User: I want to learn what makes a nanobody better against one target, a DUF3768 domain-containing protein from Caulobacter. How does the starting design sit?
Target sequence: MTTIDASPVRELNDRFRMEVDHTLGRWVITSALNAKGPLFVQRACRAVQTFTAFGPENDPFGEHDCATLTLDNEAIIWKIDTYLDAEMKYAADHPEDPKRSYRVMTVMLSSDY
Starting design: QVQLQESGGGLVQAGGSLRLSCAASGSTGYILHTGWYRQAPGKEREQVAGITWNGRPRYADSVKGRFTISRDNDTVYLQMNSLKPEDTAVYYCAAYSLVVLGSGDDSEYWGQGTQVTVSS

Reply: Every structure and every binding outcome here comes out of a model; nothing was measured. Residues are numbered straight along each chain.

The binder's third CDR lies along a target strand. The backbones of Val99 and Leu101 hydrogen-bond with that strand, while Leu98 nestles against target Trp27, Ile29 and Cys45, and Val100 against target Ile29 and Asn34. From CDR1, Tyr30 rests on target Ile29, Pro38 and Val41 and hydrogen-bonds to Asn34, Leu32 covers target Val20 and Trp27, and the backbone of Gly29 hydrogen-bonds to target Gln42. In CDR2, Trp53 and Asn54 lie over target Arg46, and Arg58 forms a salt bridge with target Glu19.

User: Take Gly29Ser + Asn54Trp, one swap in CDR1 and one in CDR2. What happens?

Reply: The double mutant is predicted to stabilize the complex, and it becomes the running best. Ser29 keeps the backbone hydrogen bond to target Gln42. Asn54 touched only target Arg46, whereas Trp54 also reaches Val20 and Gln49. The larger aromatic surface may help, but the two swaps came together, so neither can claim the gain.

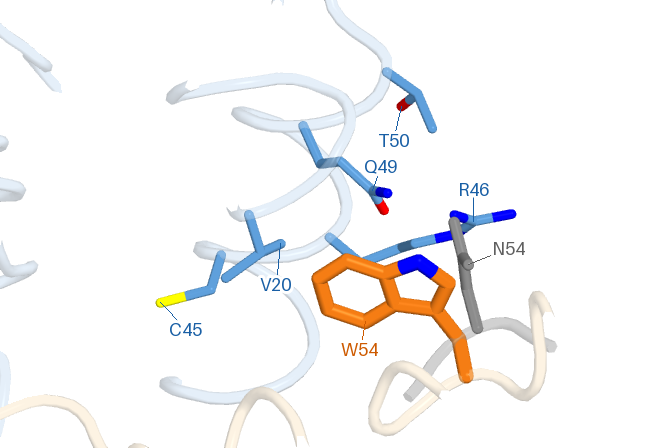
Asn54Trp beside target Val20, Arg46 and Gln49, with the old side chain in gray, the new one in orange and target residues in blue. These views use one predicted model apiece and draw its polar contacts as dashes; the description keeps to bonds found in a majority of the models.

User: On that background, what does Leu98Ser do in CDR3?

Reply: It is predicted to impair binding, so the running best stays. Leu98 sits against target Trp27, Ile29 and Val41; Ser98 makes only slight contact with them. A likely reason is that a small, polar side chain fills a greasy patch poorly. New contacts from the binder's Leu32, Thr52 and Trp54 don't make up for it in the prediction.

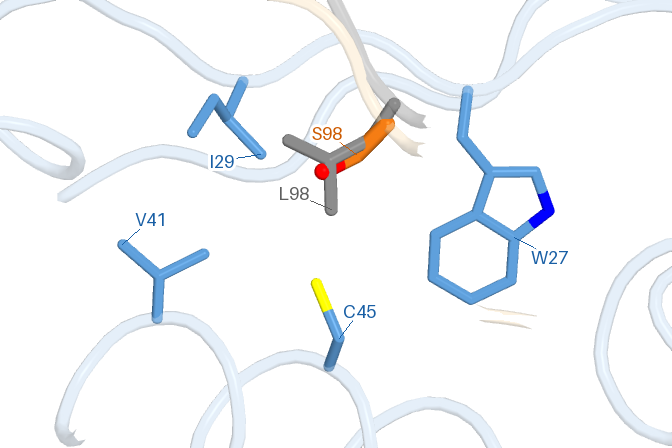
Leu98Ser beside target Trp27, Ile29, Val41 and Cys45.

User: And Trp54Ser, which puts a small side chain at the CDR2 position just changed?

Reply: Predicted affinity falls, and the swap is not kept. Trp54 spreads over target Val20, Arg46 and Gln49, while Ser54 only grazes Arg46 and Gln49. On this background, serine seems too small to replace that lost contact.

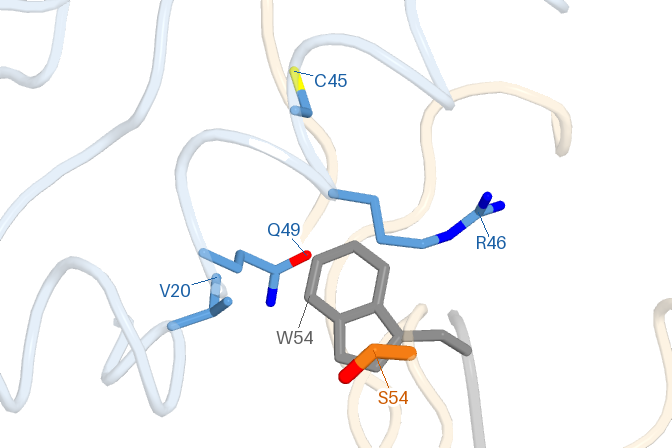
Trp54Ser beside target Val20, Arg46 and Gln49.

User: What about Leu32His in CDR1?

Reply: This one is predicted to destabilize the complex by a wide margin, leaving the running best in place. Leu32 covers target Val20 and Trp27. In the mutant the modelled binder settles in a different pose, with His32 against target Thr30 instead. A more polar ring probably suits that nonpolar surface less well, though the shifted pose makes a contact-by-contact comparison unsafe.

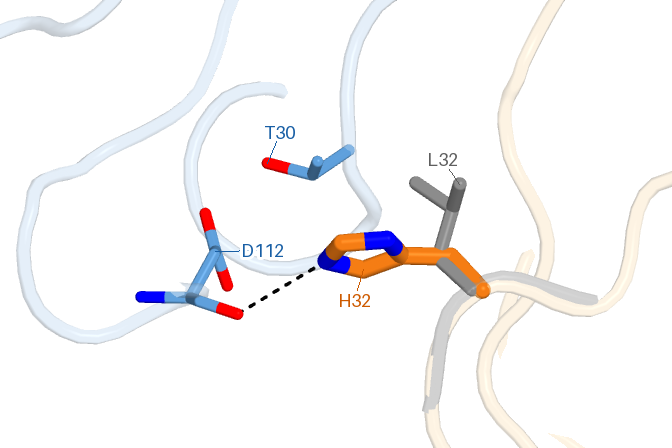
Leu32His, with the old binder laid onto the new pose, near target Thr30 and Asp112.

User: Next is a pair, Tyr30Leu + Trp54Tyr. How does it fare?

Reply: Together they are predicted to diminish binding, so neither is carried forward. Tyr30 had packed against target Ile29, Asn34, Pro38 and Val41 and hydrogen-bonded to Asn34; Leu30 has no lasting contact with the target. Tyr54 keeps Arg46 but gives up Val20 and Gln49. Both positions lose contact, and this mutant can't say which loss matters more.

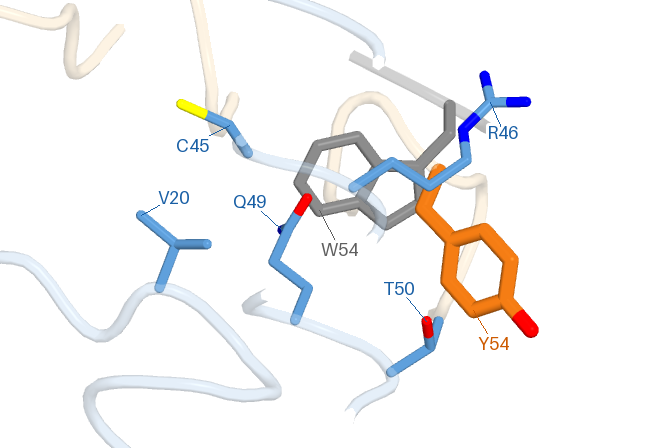
Trp54Tyr, from the double mutant, beside target Val20, Arg46 and Gln49.

User: Tyr30Val changes position 30 alone. Does a branched aliphatic side chain work there?

Reply: Not according to the model: predicted affinity is lower, and the running best is unchanged. Val30 touches target Gln42 but leaves Ile29, Asn34, Pro38 and Val41, and the hydrogen bond to Asn34 goes too. Ser29 also loses its backbone bond to Gln42. Valine has neither the ring's reach nor its hydroxyl, which plausibly explains the drop despite extra contacts from the binder's Trp53.

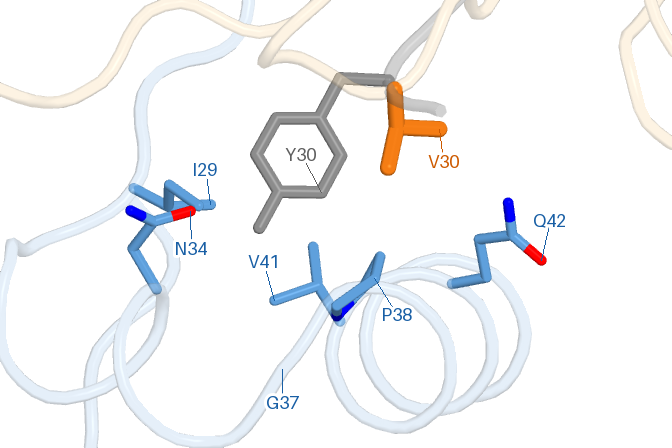
Tyr30Val beside target Ile29, Asn34, Pro38, Val41 and Gln42.

User: Threonine does carry a hydroxyl. What does Tyr30Thr do?

Reply: The predicted loss of affinity is large, and the swap is dropped. Thr30 finds no steady partner on the target, so both the packing and the hydrogen bond to Asn34 disappear. A hydroxyl on a short side chain is apparently no substitute for tyrosine's size.

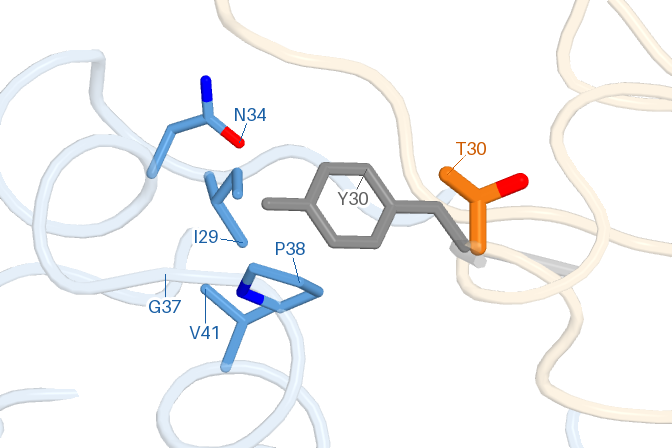
Tyr30Thr beside target Ile29, Asn34, Pro38 and Val41.

User: Moving to CDR3, what about Tyr96Met?

Reply: Predicted affinity barely moves, so the running best stays as it was. Tyr96 rests on target His22; Met96 keeps that contact and adds Val20 and Trp27. The additions bring no predicted gain, and the contacts don't show why.

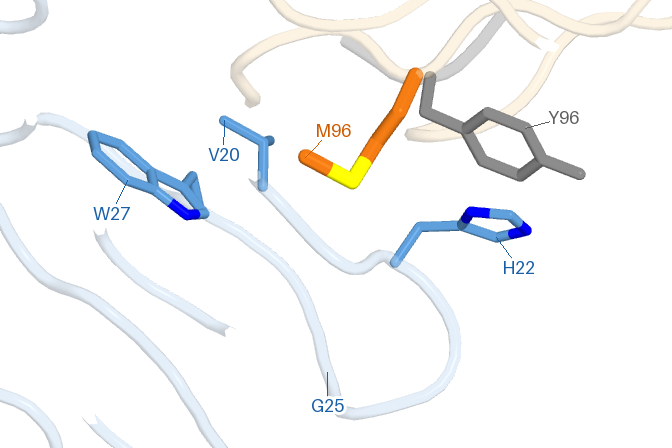
Tyr96Met beside target Val20, His22 and Trp27.

User: Val99Ile adds one carbon in the middle of that loop. Any effect?

Reply: Essentially none is predicted, and valine is retained. Either way, the backbone of residue 99 hydrogen-bonds with the backbones of target Trp27 and Ile29. Ile99 also touches target Arg26. Since the backbone does the shared work, a similar side chain probably changes little.

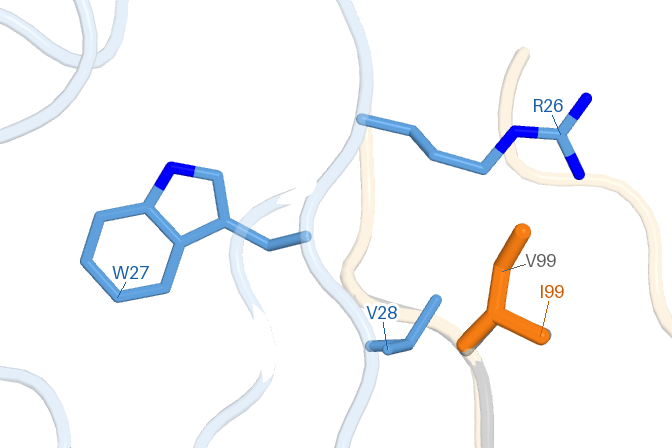
Val99Ile beside target Arg26, Trp27 and Val28.

User: Now Trp54Tyr + Leu98His, one swap in CDR2 and one in CDR3?

Reply: The pair is predicted to weaken binding severely, and the running best stands. Tyr54 still lies on target Arg46 and Gln49, adds Thr50 and hydrogen-bonds to the backbone of Met18, though it loses Val20. His98 still touches Trp27, Ile29 and Val41. Contacts alone therefore don't explain the drop; a polar ring among nonpolar neighbors is one possible cause, but the swaps aren't separated.

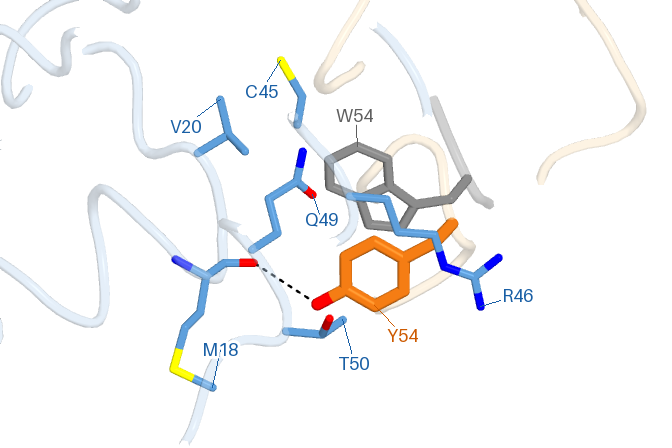
Trp54Tyr, from the double mutant, beside target Met18, Val20, Arg46, Gln49 and Thr50.

User: What if position 98 alone takes a negative charge, as Leu98Glu?

Reply: Predicted affinity drops sharply, and leucine stays. Glu98 remains against target Trp27, Ile29 and Val41, so the number of neighbors isn't the issue. More likely, it costs too much to bury a charge where none of the contacts listed offers an opposite one.

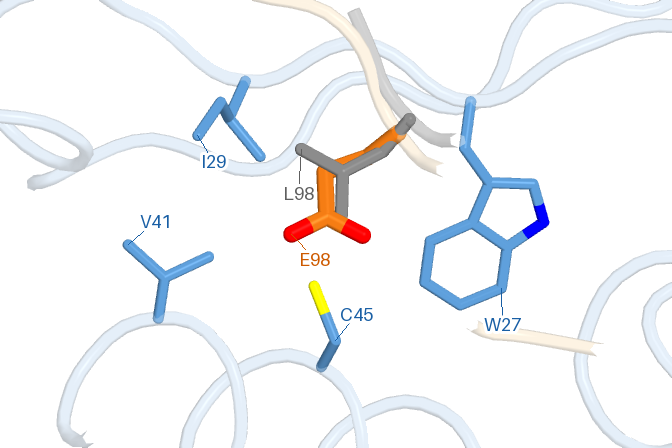
Leu98Glu beside target Trp27, Ile29, Val41 and Cys45.

User: And Val100Ala, a trim of two carbons?

Reply: It is predicted to destabilize the complex strongly, so it isn't adopted. Val100 touches target Ile29 and Asn34, while Ala100 keeps only Asn34. Leu101 gains contact with target Val28 and Thr30, yet the prediction still falls. The smaller side chain probably leaves Ile29 poorly covered.

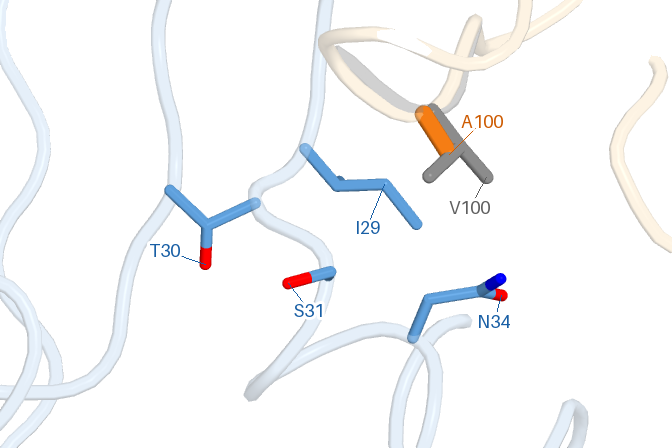
Val100Ala beside target Ile29, Thr30 and Asn34.

User: Back to position 98 with Leu98Val. What does this smaller aliphatic side chain do?

Reply: Predicted affinity rises, making this mutant the running best, with Ser29, Trp54 and Val98. Val98 keeps target Trp27 and Ile29, gains Val28 and Cys45, and gives up Val41. Tyr30 loses Ile29 and Trp53 loses Gln42, while Leu32, Thr52 and Leu101 pick up contacts. Valine seems to fit this patch well while staying nonpolar, which serine and glutamate do not.

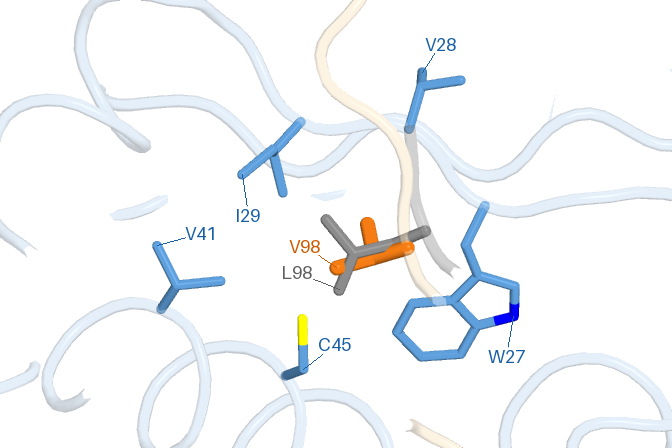
Leu98Val beside target Trp27, Val28, Ile29, Val41 and Cys45.

User: On this new background, how does His33Lys in CDR1 do?

Reply: It is predicted to leave binding about where it was, so histidine stays. Both side chains lie against target Val20. Trp53 gains contact with target Arg46, while Tyr37 loses its hydrogen bond to His22. These changes may offset each other.

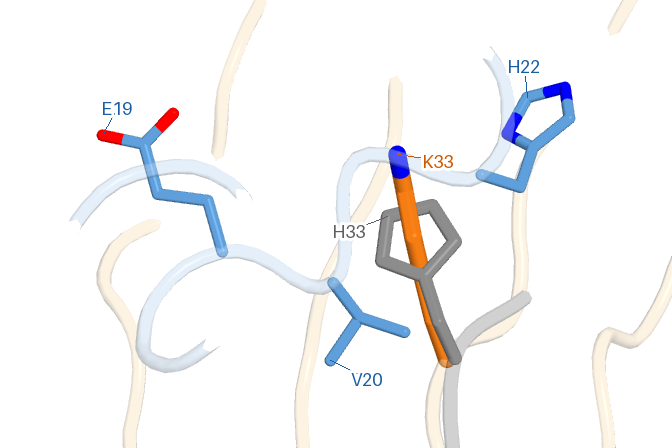
His33Lys beside target Glu19, Val20 and His22.

User: Trp54Ser again, this time with Val98 in place?

Reply: Here it is predicted to improve binding, and Ser54 joins Ser29 and Val98 in the running best. Trp54 had covered target Arg46, Gln49 and Thr50 and hydrogen-bonded to Gln49; Ser54 keeps just that hydrogen bond. Nearby, Thr52 now touches Val20 and Arg56 touches Glu19. The same swap was predicted to hurt when residue 98 was leucine, so its effect depends on the background, and the contacts don't fully explain the reversal.

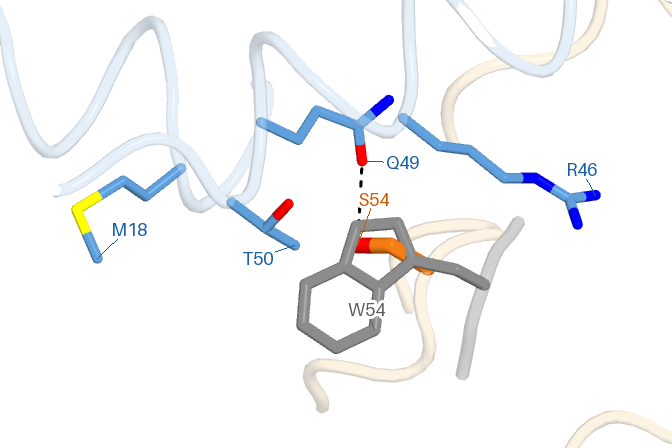
Trp54Ser, on the Val98 background, beside target Met18, Arg46, Gln49 and Thr50.

User: And Tyr96Phe, which removes only a hydroxyl?

Reply: No real change in predicted affinity, so tyrosine is kept. Both rings rest on target His22, which suggests that the hydroxyl contributes little here.

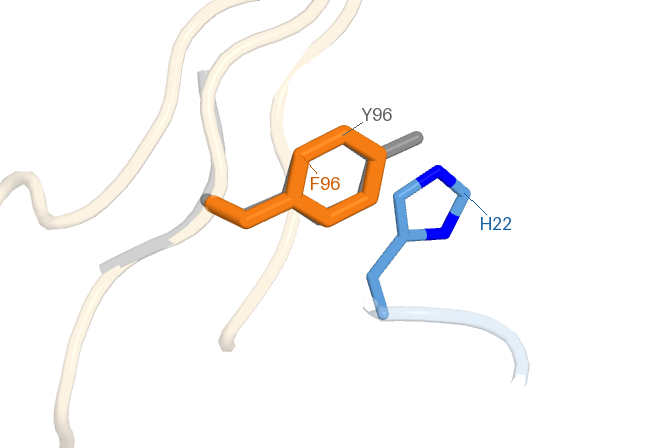
Tyr96Phe beside target His22.

User: Which design ends up best overall?

Reply: The one carrying Gly29Ser, Asn54Ser and Leu98Val relative to the start. Its predicted affinity is far higher than the starting design's, and the model is confident of its interface.
Best design: QVQLQESGGGLVQAGGSLRLSCAASGSTSYILHTGWYRQAPGKEREQVAGITWSGRPRYADSVKGRFTISRDNDTVYLQMNSLKPEDTAVYYCAAYSVVVLGSGDDSEYWGQGTQVTVSS

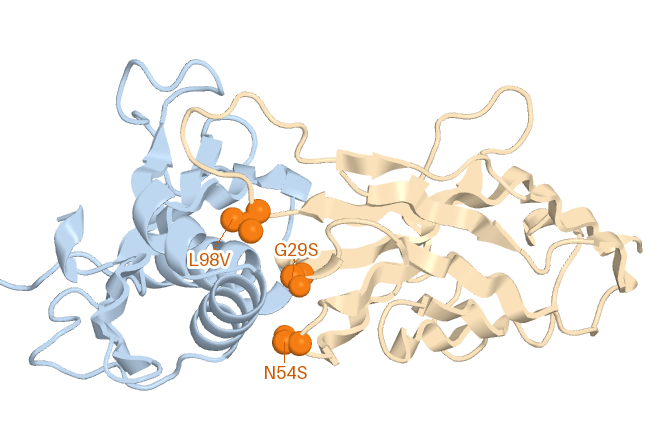
The whole final complex, with the target in pale blue, the binder in pale orange and the side chains that differ from the start as orange spheres.

User: So what does this target want from a binder?

Reply: The predictions favor a nonpolar CDR3 along the target strand. Position 98 wants a compact aliphatic: valine ranks above leucine, serine lowers predicted affinity and glutamate lowers it greatly. Histidine also looks poor there, though it was tried only alongside another swap. Position 100 wants valine rather than alanine. Position 99 accepts valine or isoleucine, since its backbone makes the shared bonds.

In CDR1, keep Tyr30 for its broad packing and its bond to target Asn34; valine and threonine both fall short. Keep Leu32 over target Val20 and Trp27, because histidine there comes with a different pose. Positions 33 and 96 are forgiving: lysine does as well as histidine at 33, and methionine or phenylalanine as well as tyrosine at 96.

Position 54 depends on its surroundings: tryptophan is favored over serine beside Leu98, and serine over tryptophan beside Val98. Ser29 was never tested apart from a swap at 54, so its own value is unknown.

Some features remain untested. Arg56 and Arg58 form salt bridges with target Glu19, and Arg58 with Asp21 as well, so positive charge makes sense there. Arg71 sits near target Arg46, a like-charge pairing that might be worth relieving. Above all, avoid putting polar or charged side chains against the nonpolar patch around target Trp27 and Ile29, and avoid trimming the side chains that cover it without checking the fit.